# Mutations in a nanobody against a Succinivibrionaceae DUF1036 protein

A surface that mixes carboxylates, exposed backbone and small nonpolar patches poses a chemical problem: a binder must bury the nonpolar groups while replacing the hydrogen bonds that their polar neighbors make with water. The target here, a DUF1036 domain-containing protein from Succinivibrionaceae, presents such a site to a 121-residue nanobody.

Target sequence: MRQLIYGAVAALLMTSFMASAQATVRIDIKNDSTEDCSVALNARIDHTKWLTVGWYVYAAGEEAPIILDEVNDIRAVYLYHDCSLKVGENDETKRAWVKVNRKFSDTVPMDGQEGYEEVTFIRLQQSQYVIPSF

Starting nanobody: EVQLVESGGGLVQPGGSLRLSCAASGRTDDTKLYGWFRQAPGKGRELVASIVTSSDNTYYPDSVEGRFTISRDNAKRMVYLQMNSLRAEDTAVYYCAASRKISSEASYDYWGQGTQVTVSS

Predicted structure:
Amino acid sequence: MRQLIYGAVAALLMTSFMASAQATVRIDIKNDSTEDCSVALNARIDHTKWLTVGWYVYAAGEEAPIILDEVNDIRAVYLYHDCSLKVGENDETKRAWVKVNRKFSDTVPMDGQEGYEEVTFIRLQQSQYVIPSF
Amino acid sequence: EVQLVESGGGLVQPGGSLRLSCAASGRTDDTKLYGWFRQAPGKGRELVASIVTSSDNTYYPDSVEGRFTISRDNAKRMVYLQMNSLRAEDTAVYYCAASRKISSEASYDYWGQGTQVTVSS
């Protein structure tokens, strides 16, 4: 690269690469319950497209992150878990379709498709979620 | 606290049909998913049909799609597996199972004792 082009282009490439590389969300999930729990996420990956993905299995007491590429806003992520998710009075909810018995990763609506079931997700308020102990 | 008892297994010729039954008892109100699994000697346990209790939505793997049908009779607390066009590779012990969860990443919570299906000429 030429010196002038390198200086300005490196700055533009650095900001462009950083913006592209930082279109991710990290969600730290801990299973404080006494049983294995499976997690699904529903997240906006652009203005009109939503990703629904599962199953992330958490053994009893397990803590691990989920990394979602192409997501830049934790408030655009909804969570379901199959250990009796409790919907609080202040929770915002969304209905979305998950694949029964199988892992899945869908970017198109799966409404009414064979092997799918509609469940209630809650909107994440922060990048950490704890499946409660009973 | 859910008990499952299978019946209807037996010997059948290739191309034949067989209907398995599963009687569910105990606290079945929390069951979200019933499944039929099979296990052939020396192989892992394989899901062959499932049904969601709230919607009756069903699932079948490709190996049995179009040949096997799961159904329920809620009044009788029965789960059925209709098996048609049976092949030698369908020979296995068949298990009824119930889960309080809809994901496949967790084991089903309750299992029957199994019923033998043998497809042989």

All structures, gains, losses and neutral effects described here are computational estimates, not measurements. Numbering is sequential along each chain and follows no antibody scheme, and residues belong to the binder unless assigned to the target. Each variant is built on and compared with the working design, the best so far, which changes only where stated.

Variant 1. Computed against the starting nanobody, Ile102Leu/Glu105Pro is positive for binding. In CDR3, Leu102 keeps its contacts with target Asn101 and Glu117 but leaves target Trp55. Pro105 rests against target Asn101, whereas the glutamate had no steady partner, and Ser103 gains backbone hydrogen bonds to target Asn101 and Arg102. The loop may be better shaped for backbone pairing, and both mutations are carried forward.

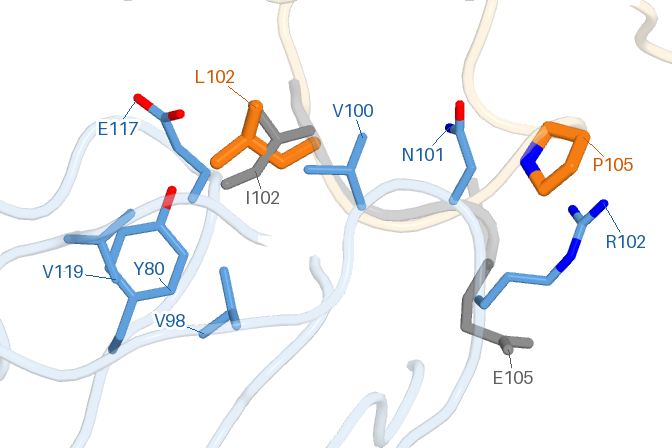
Ile102Leu/Glu105Pro near target Val100, Asn101 and Glu117, with old side chains gray, new ones orange and target residues blue. Dashes in these pictures mark polar contacts in a single prediction; the discussion ignores those that don't recur across predictions.

Variant 2. The verdict on Lys32Arg/Asn57Ser/Ser103Gly is essentially unchanged predicted binding. Ser57 in CDR2 gives up hydrogen bonds to target Tyr116 and Glu117, Gly103 lacks the hydroxyl that bonded to target Ser38 and Asp82, and Arg32 only grazes target Tyr80. New contacts from Lys101, Leu102 and Ser104 may compensate.

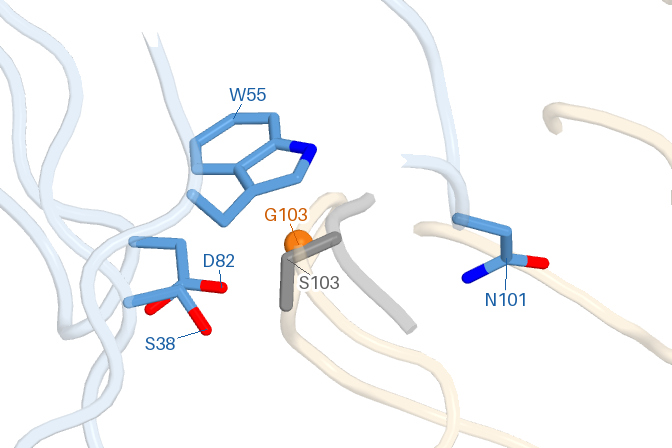
Ser103Gly beside target Ser38, Trp55, Asp82 and Asn101.

Variant 3. Within the binder, Val52Phe/Ser104Gln sharply decreases predicted affinity. Beforehand, Val52 in CDR2 sits against target Val100 and Glu117, while Ser104 brushes target Asn101. The variant cannot be placed reliably on the target, so crowding by the phenyl ring is only a conjecture.

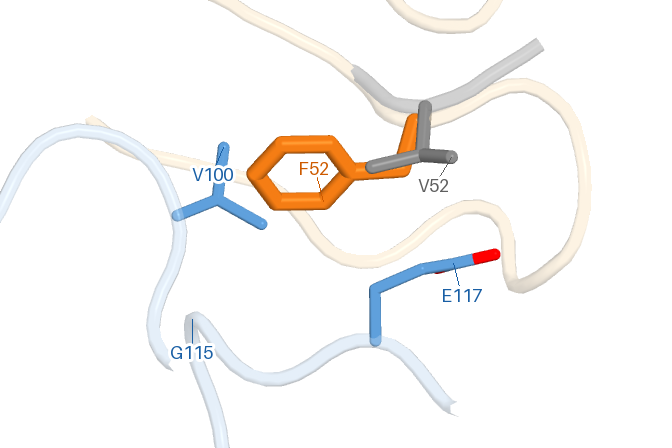
Val52Phe with target Val100, Gly115 and Glu117.

Variant 4. Relative to the working design, Tyr59Gln/Tyr108Ile is predicted to strongly disfavor complex formation. Tyr59 in CDR2 had lain against and hydrogen-bonded to target Arg102, and Tyr108 in CDR3 had bonded to target Asn101. Neither replacement keeps these contacts. Leu33, Leu47 and Ser50 also release target Val100 and Asn101, suggesting that one or both tyrosines help seat this target loop.

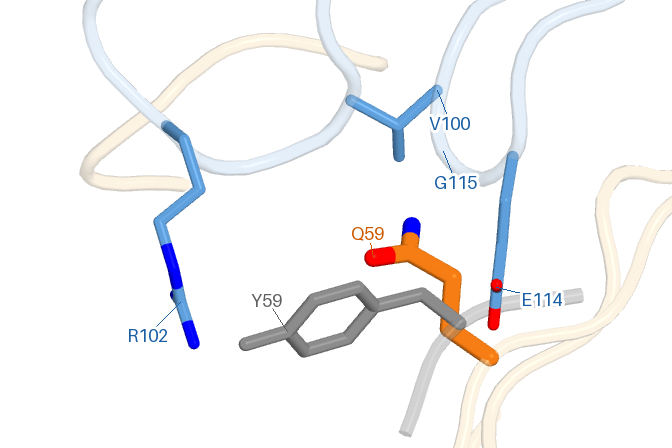
Tyr59Gln near target Val100, Arg102 and Gly115.

Variant 5. Ser50Leu/Ser103Asp/Ala106Gly reads as a probable gain in modelled affinity. Leu50 in CDR2 trades a hydrogen bond to target Asn101 for packing against target Val100 and Asn101, and Leu102 regains target Trp55. Asp103 keeps the bond to target Ser38 but loses the side-chain bond to target Asp82 and the backbone pairing. Position 106 stays unengaged. Added nonpolar burial plausibly outweighs the lost bonds, and all three mutations enter the working design.

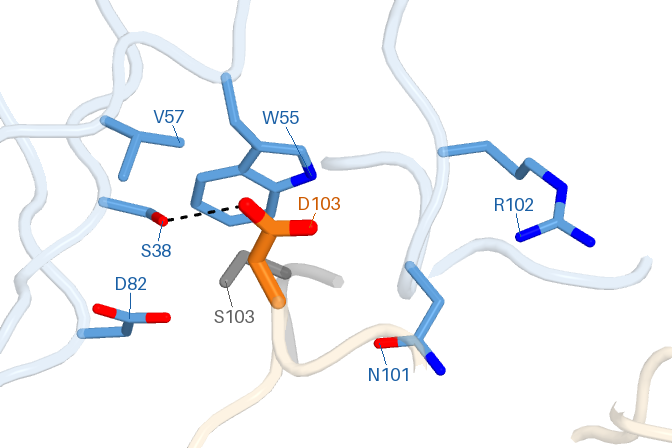
Ser103Asp among target Ser38, Trp55 and Asp82.

Variant 6. The computed outcome of Asn57Gln/Thr58Ser is negative for binding. Asn57 and Thr58 had hydrogen-bonded to the backbone of target Tyr116 and Gly115, respectively. Both bonds disappear, and Leu50 and Val52 leave target Val100. Conservative as the mutations are, a longer amide or the loss of a β-branch may misalign this edge of CDR2.

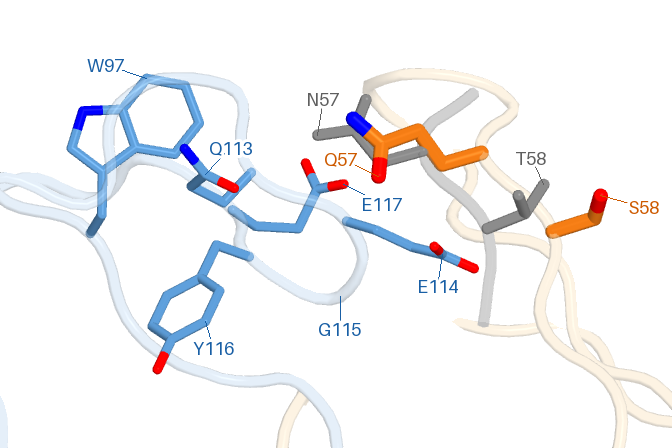
Asn57Gln/Thr58Ser alongside target Gly115, Tyr116 and Glu117.

Variant 7. For Leu50Ser/Leu102Ile/Asp103Ser, the predicted verdict is reduced binding. Ser50 scarcely reaches target Asn101, where leucine had covered both it and target Val100. Ile102 shifts from target Trp55 to target Val100, while Ser103 recovers its side-chain bond to target Asp82. Lost leucine packing is a likely cost.

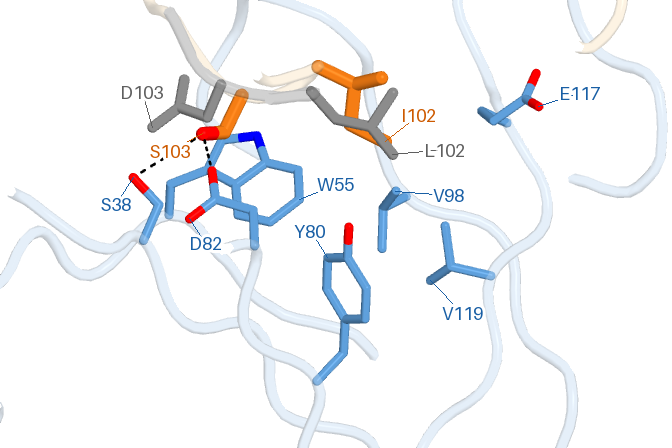
Leu102Ile/Asp103Ser with target Ser38, Trp55, Asp82 and Glu117.

Variant 8. Asp103Ser alone increases the binder's predicted affinity. The serine hydroxyl bonds to target Ser38 and Asp82, and backbone pairing with target Asn101 returns. Asn57, Tyr59 and Tyr60 also gain contacts. A hydrogen-bond donor probably suits target Asp82 better than a second carboxylate does. The mutation is retained, and its benefit implicates one or both leucine replacements in variant 7.

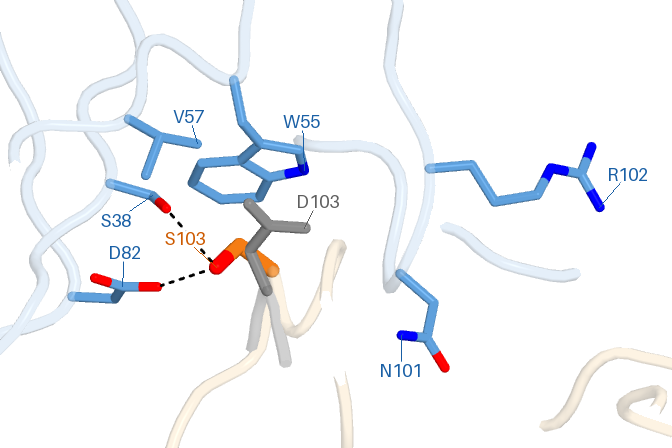
Asp103Ser among target Ser38, Trp55, Asp82 and Asn101.

Variant 9. Compared with this working design, Thr31Ile/Leu50Ser/Pro105Leu seems to disfavor the modelled complex. Position 31 in CDR1 remains unengaged, and Ser50 exchanges packing for a hydrogen bond to target Asn101. Leu105 reaches target Arg102 and Lys103 and pairs with the backbone of target Asn101, but Ser103 and Ser104 each lose a bond to that residue. The new contacts apparently do not repay these losses.

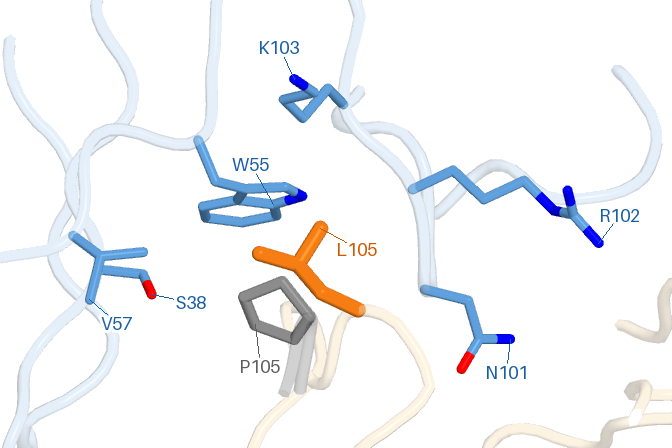
Pro105Leu near target Asn101, Arg102 and Lys103.

Variant 10. Ser103Asp/Ser104Phe/Tyr108Ile reads as a large loss in expected affinity. Asp103 again forfeits the side-chain bond to target Asp82. Phe104 adds packing against target Asn101, but Ile108 loses the tyrosine's hold on it. CDR2 also slips from target Val100 and loses its backbone bond to target Gly115, so the disturbance appears to spread beyond CDR3.

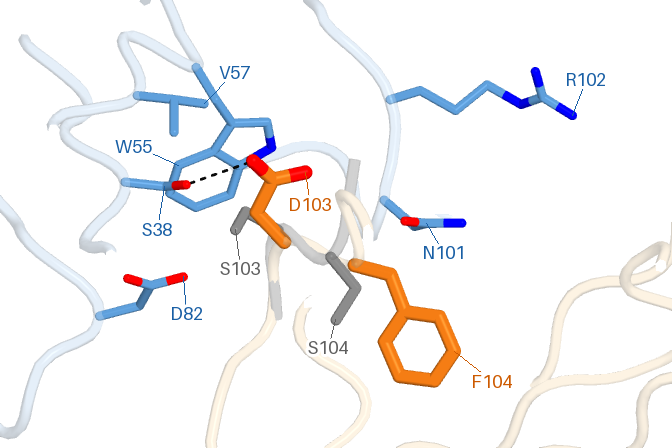
Ser103Asp/Ser104Phe beside target Ser38, Asp82 and Asn101.

Variant 11. As computed, Leu33Glu/Leu50Met/Lys101Arg is strongly negative for binding. In the working design, both leucines touch target Val100, and Lys101 forms a salt bridge with target Glu35. Placing a carboxylate beside that valine could be costly, but no dependable structure emerges to test this explanation.

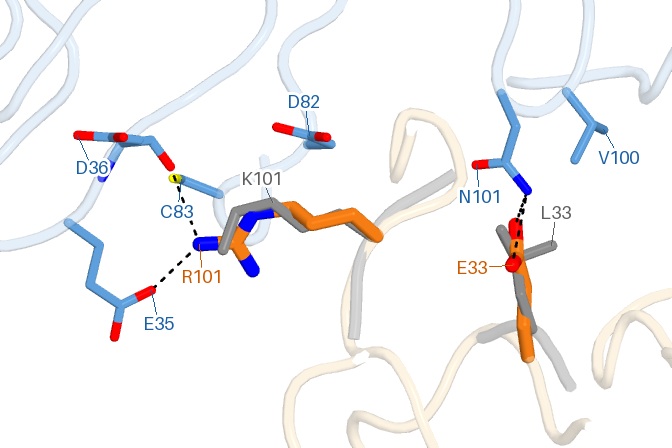
Leu33Glu/Lys101Arg with target Glu35, Asp82 and Val100.

Variant 12. The verdict on Val52Ile/Arg100Thr/Tyr108Asp is greatly reduced predicted binding. Ile52 preserves the valine's contacts. Thr100, however, loses the salt bridge to target Glu35, and Asp108 abandons target Asn101 while bringing negative charge near that same glutamate. Replacing attraction with repulsion is a plausible cause.

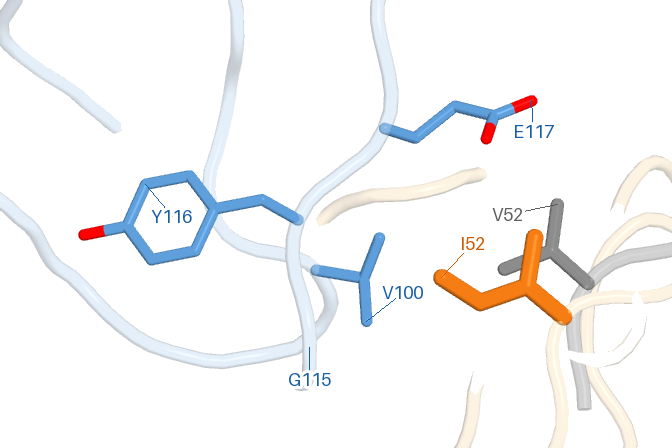
Val52Ile near target Val100, Tyr116 and Glu117.

Variant 13. The Ser55Thr/Tyr59Asp/Tyr108Phe change markedly decreases modelled affinity. Thr55 keeps the hydrogen bond to target Glu117. Asp59 replaces aromatic packing with salt bridges to target Lys99 and Arg102, but Thr58 and Tyr60 lose their bonds to target Gly115 and Glu114. Phe108, lacking a hydroxyl, hardly meets target Asn101. Complementary charge seems insufficient to replace what the two tyrosines supply.

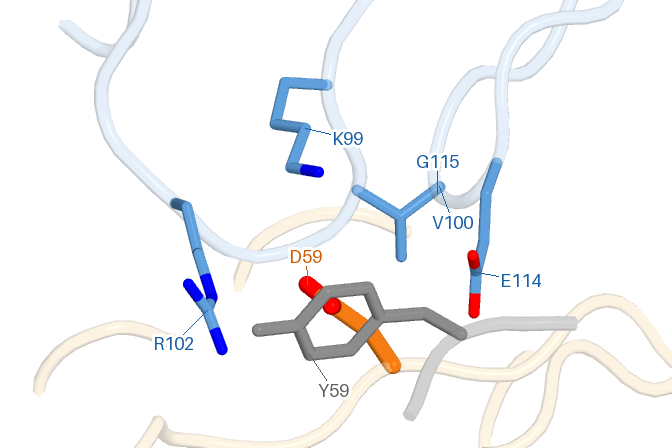
Tyr59Asp among target Lys99, Arg102, Glu114 and Gly115.

Variant 14. Relative to the working design, Leu33Gly/Ser104Gln is expected to heavily disfavor association. Glycine removes the CDR1 side chain that meets target Val100, and glutamine replaces a serine whose backbone bonds to target Asn101. As with variant 3, which shares Ser104Gln, the modelled complex is too uncertain to interpret, and either mutation could be responsible.

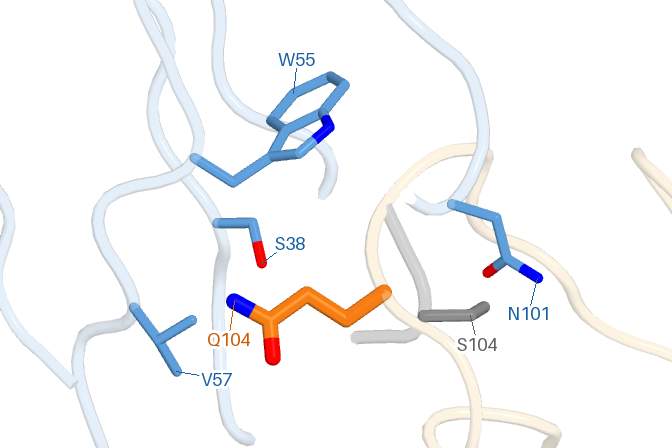
Ser104Gln with target Ser38, Trp55, Val57 and Asn101.

Variant 15. Arg100His/Leu102Tyr reads as a probable loss in computed affinity. Tyr102 extends the leucine's packing to target Val100 and Val119, but His100 forms no salt bridge with target Glu35, and Asn57 releases target Glu117. Histidine is mostly uncharged at neutral pH, and the broader packing apparently fails to offset the polar losses.

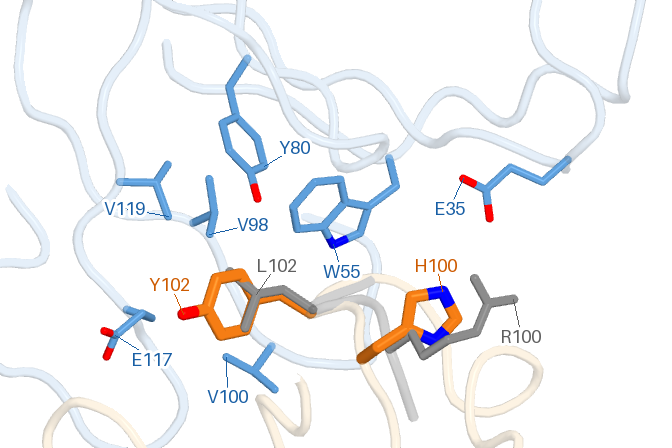
Arg100His/Leu102Tyr near target Glu35, Trp55, Val100 and Val119.

Variant 16. The computed effect of Tyr59Arg is strongly negative for binding. Arg59 gains a bond to the backbone of target Val100 but sets a positive charge against target Arg102, where the neutral ring had lain. Asn57, Thr58 and Tyr60 lose their bonds along target Glu114 to Tyr116. This single mutation suggests that Tyr59 supports the whole adjoining segment.

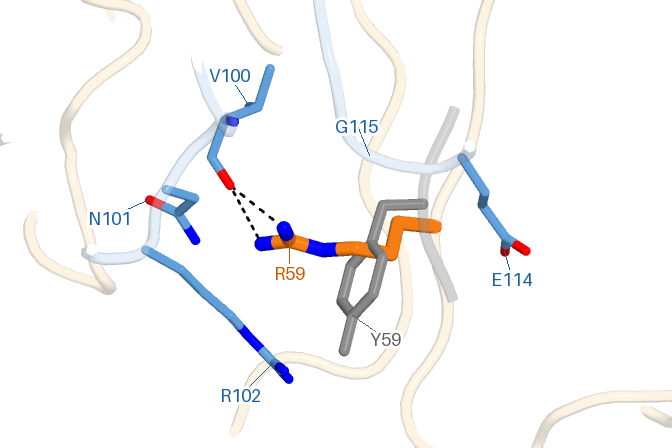
Tyr59Arg beside target Val100, Arg102, Glu114 and Gly115.

Variant 17. For Leu50Ser/Leu102Ile/Gly106Asp, the prediction is much weaker binding. Ser50 again swaps packing for a bond to target Asn101, while Ile102 keeps the leucine's partners and adds target Val100. Tyr60 and Ser104 lose backbone bonds. Asp106, like the glycine, has no steady partner. The direction matches the other Leu50Ser variants, but the contacts do not explain the size.

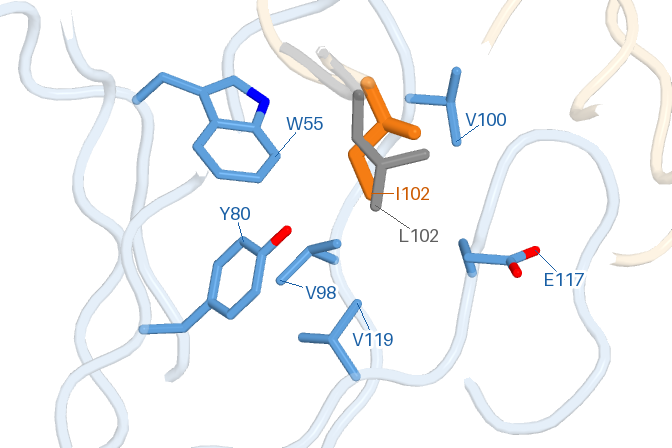
Leu102Ile among target Trp55, Val100 and Glu117.

Variant 18. Within the binder, Ser55Arg/Arg100Asn greatly decreases predicted affinity. Arg55 turns a hydrogen bond with target Glu117 into a salt bridge and reaches the backbone of target Tyr116, while Asn100 loses the bridge to target Glu35. Leu50, Val52 and Thr58 each lose a contact, so displacement of CDR2 may compound the missing CDR3 charge.

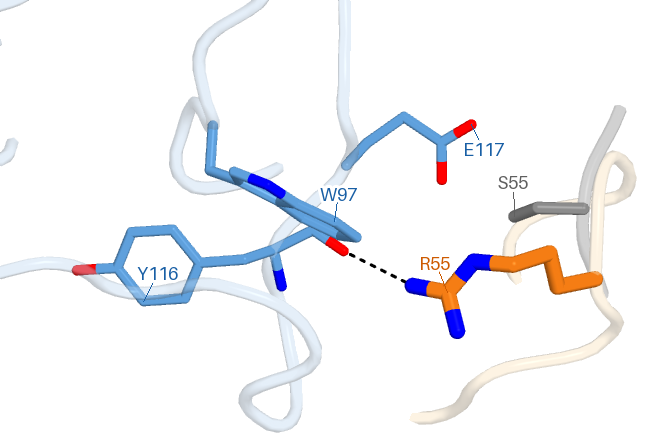
Ser55Arg with target Trp97, Tyr116 and Glu117.

The best design overall is variant 8, which carries Ser50Leu/Ile102Leu/Glu105Pro/Ala106Gly. It is predicted to bind far better than the starting nanobody, and its interface is modelled with confidence.

Final sequence: EVQLVESGGGLVQPGGSLRLSCAASGRTDDTKLYGWFRQAPGKGRELVALIVTSSDNTYYPDSVEGRFTISRDNAKRMVYLQMNSLRAEDTAVYYCAASRKLSSPGSYDYWGQGTQVTVSS

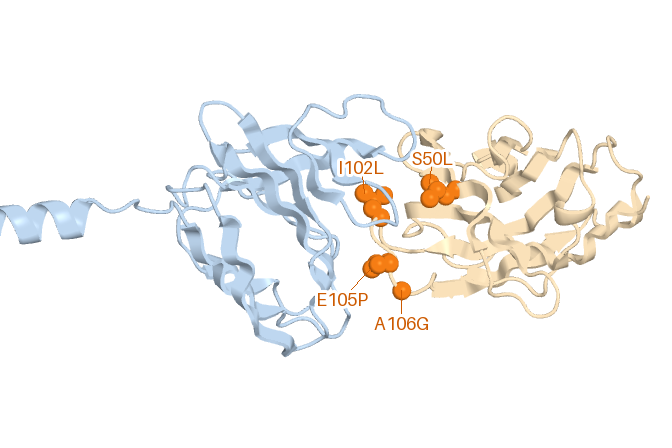
The final complex, with the target pale blue, the binder pale orange and side chains that differ from the start as orange spheres.

Against this target, the predictions favor aliphatic packing surrounded by well-placed hydrogen bonds. Leu33, Leu50 and Val52 gather around target Val100, and Leu102 meets target Trp55 and Glu117. Short polar side chains at binder positions 54, 55 and 57 engage target Glu117, while Thr58 pairs with the backbone of target Gly115. Tyr108 holds target Asn101, and Arg100 and Lys101 supply positive charge for target Glu35. The clearest preferences, each isolated by a single mutation, are serine over aspartate at binder position 103, beside target Asp82, and tyrosine over arginine at position 59, beside target Arg102.

The predictions disfavor like charges near target Glu35, Asp82 or Arg102. On the less direct evidence of combined mutations, they also argue against shrinking Leu33 or Leu50, enlarging Ser104, neutralizing Arg100 or replacing Tyr108. Throughout, they favor preserving the CDR2 backbone bonds and the packing around target Val100 over adding salt bridges at their expense.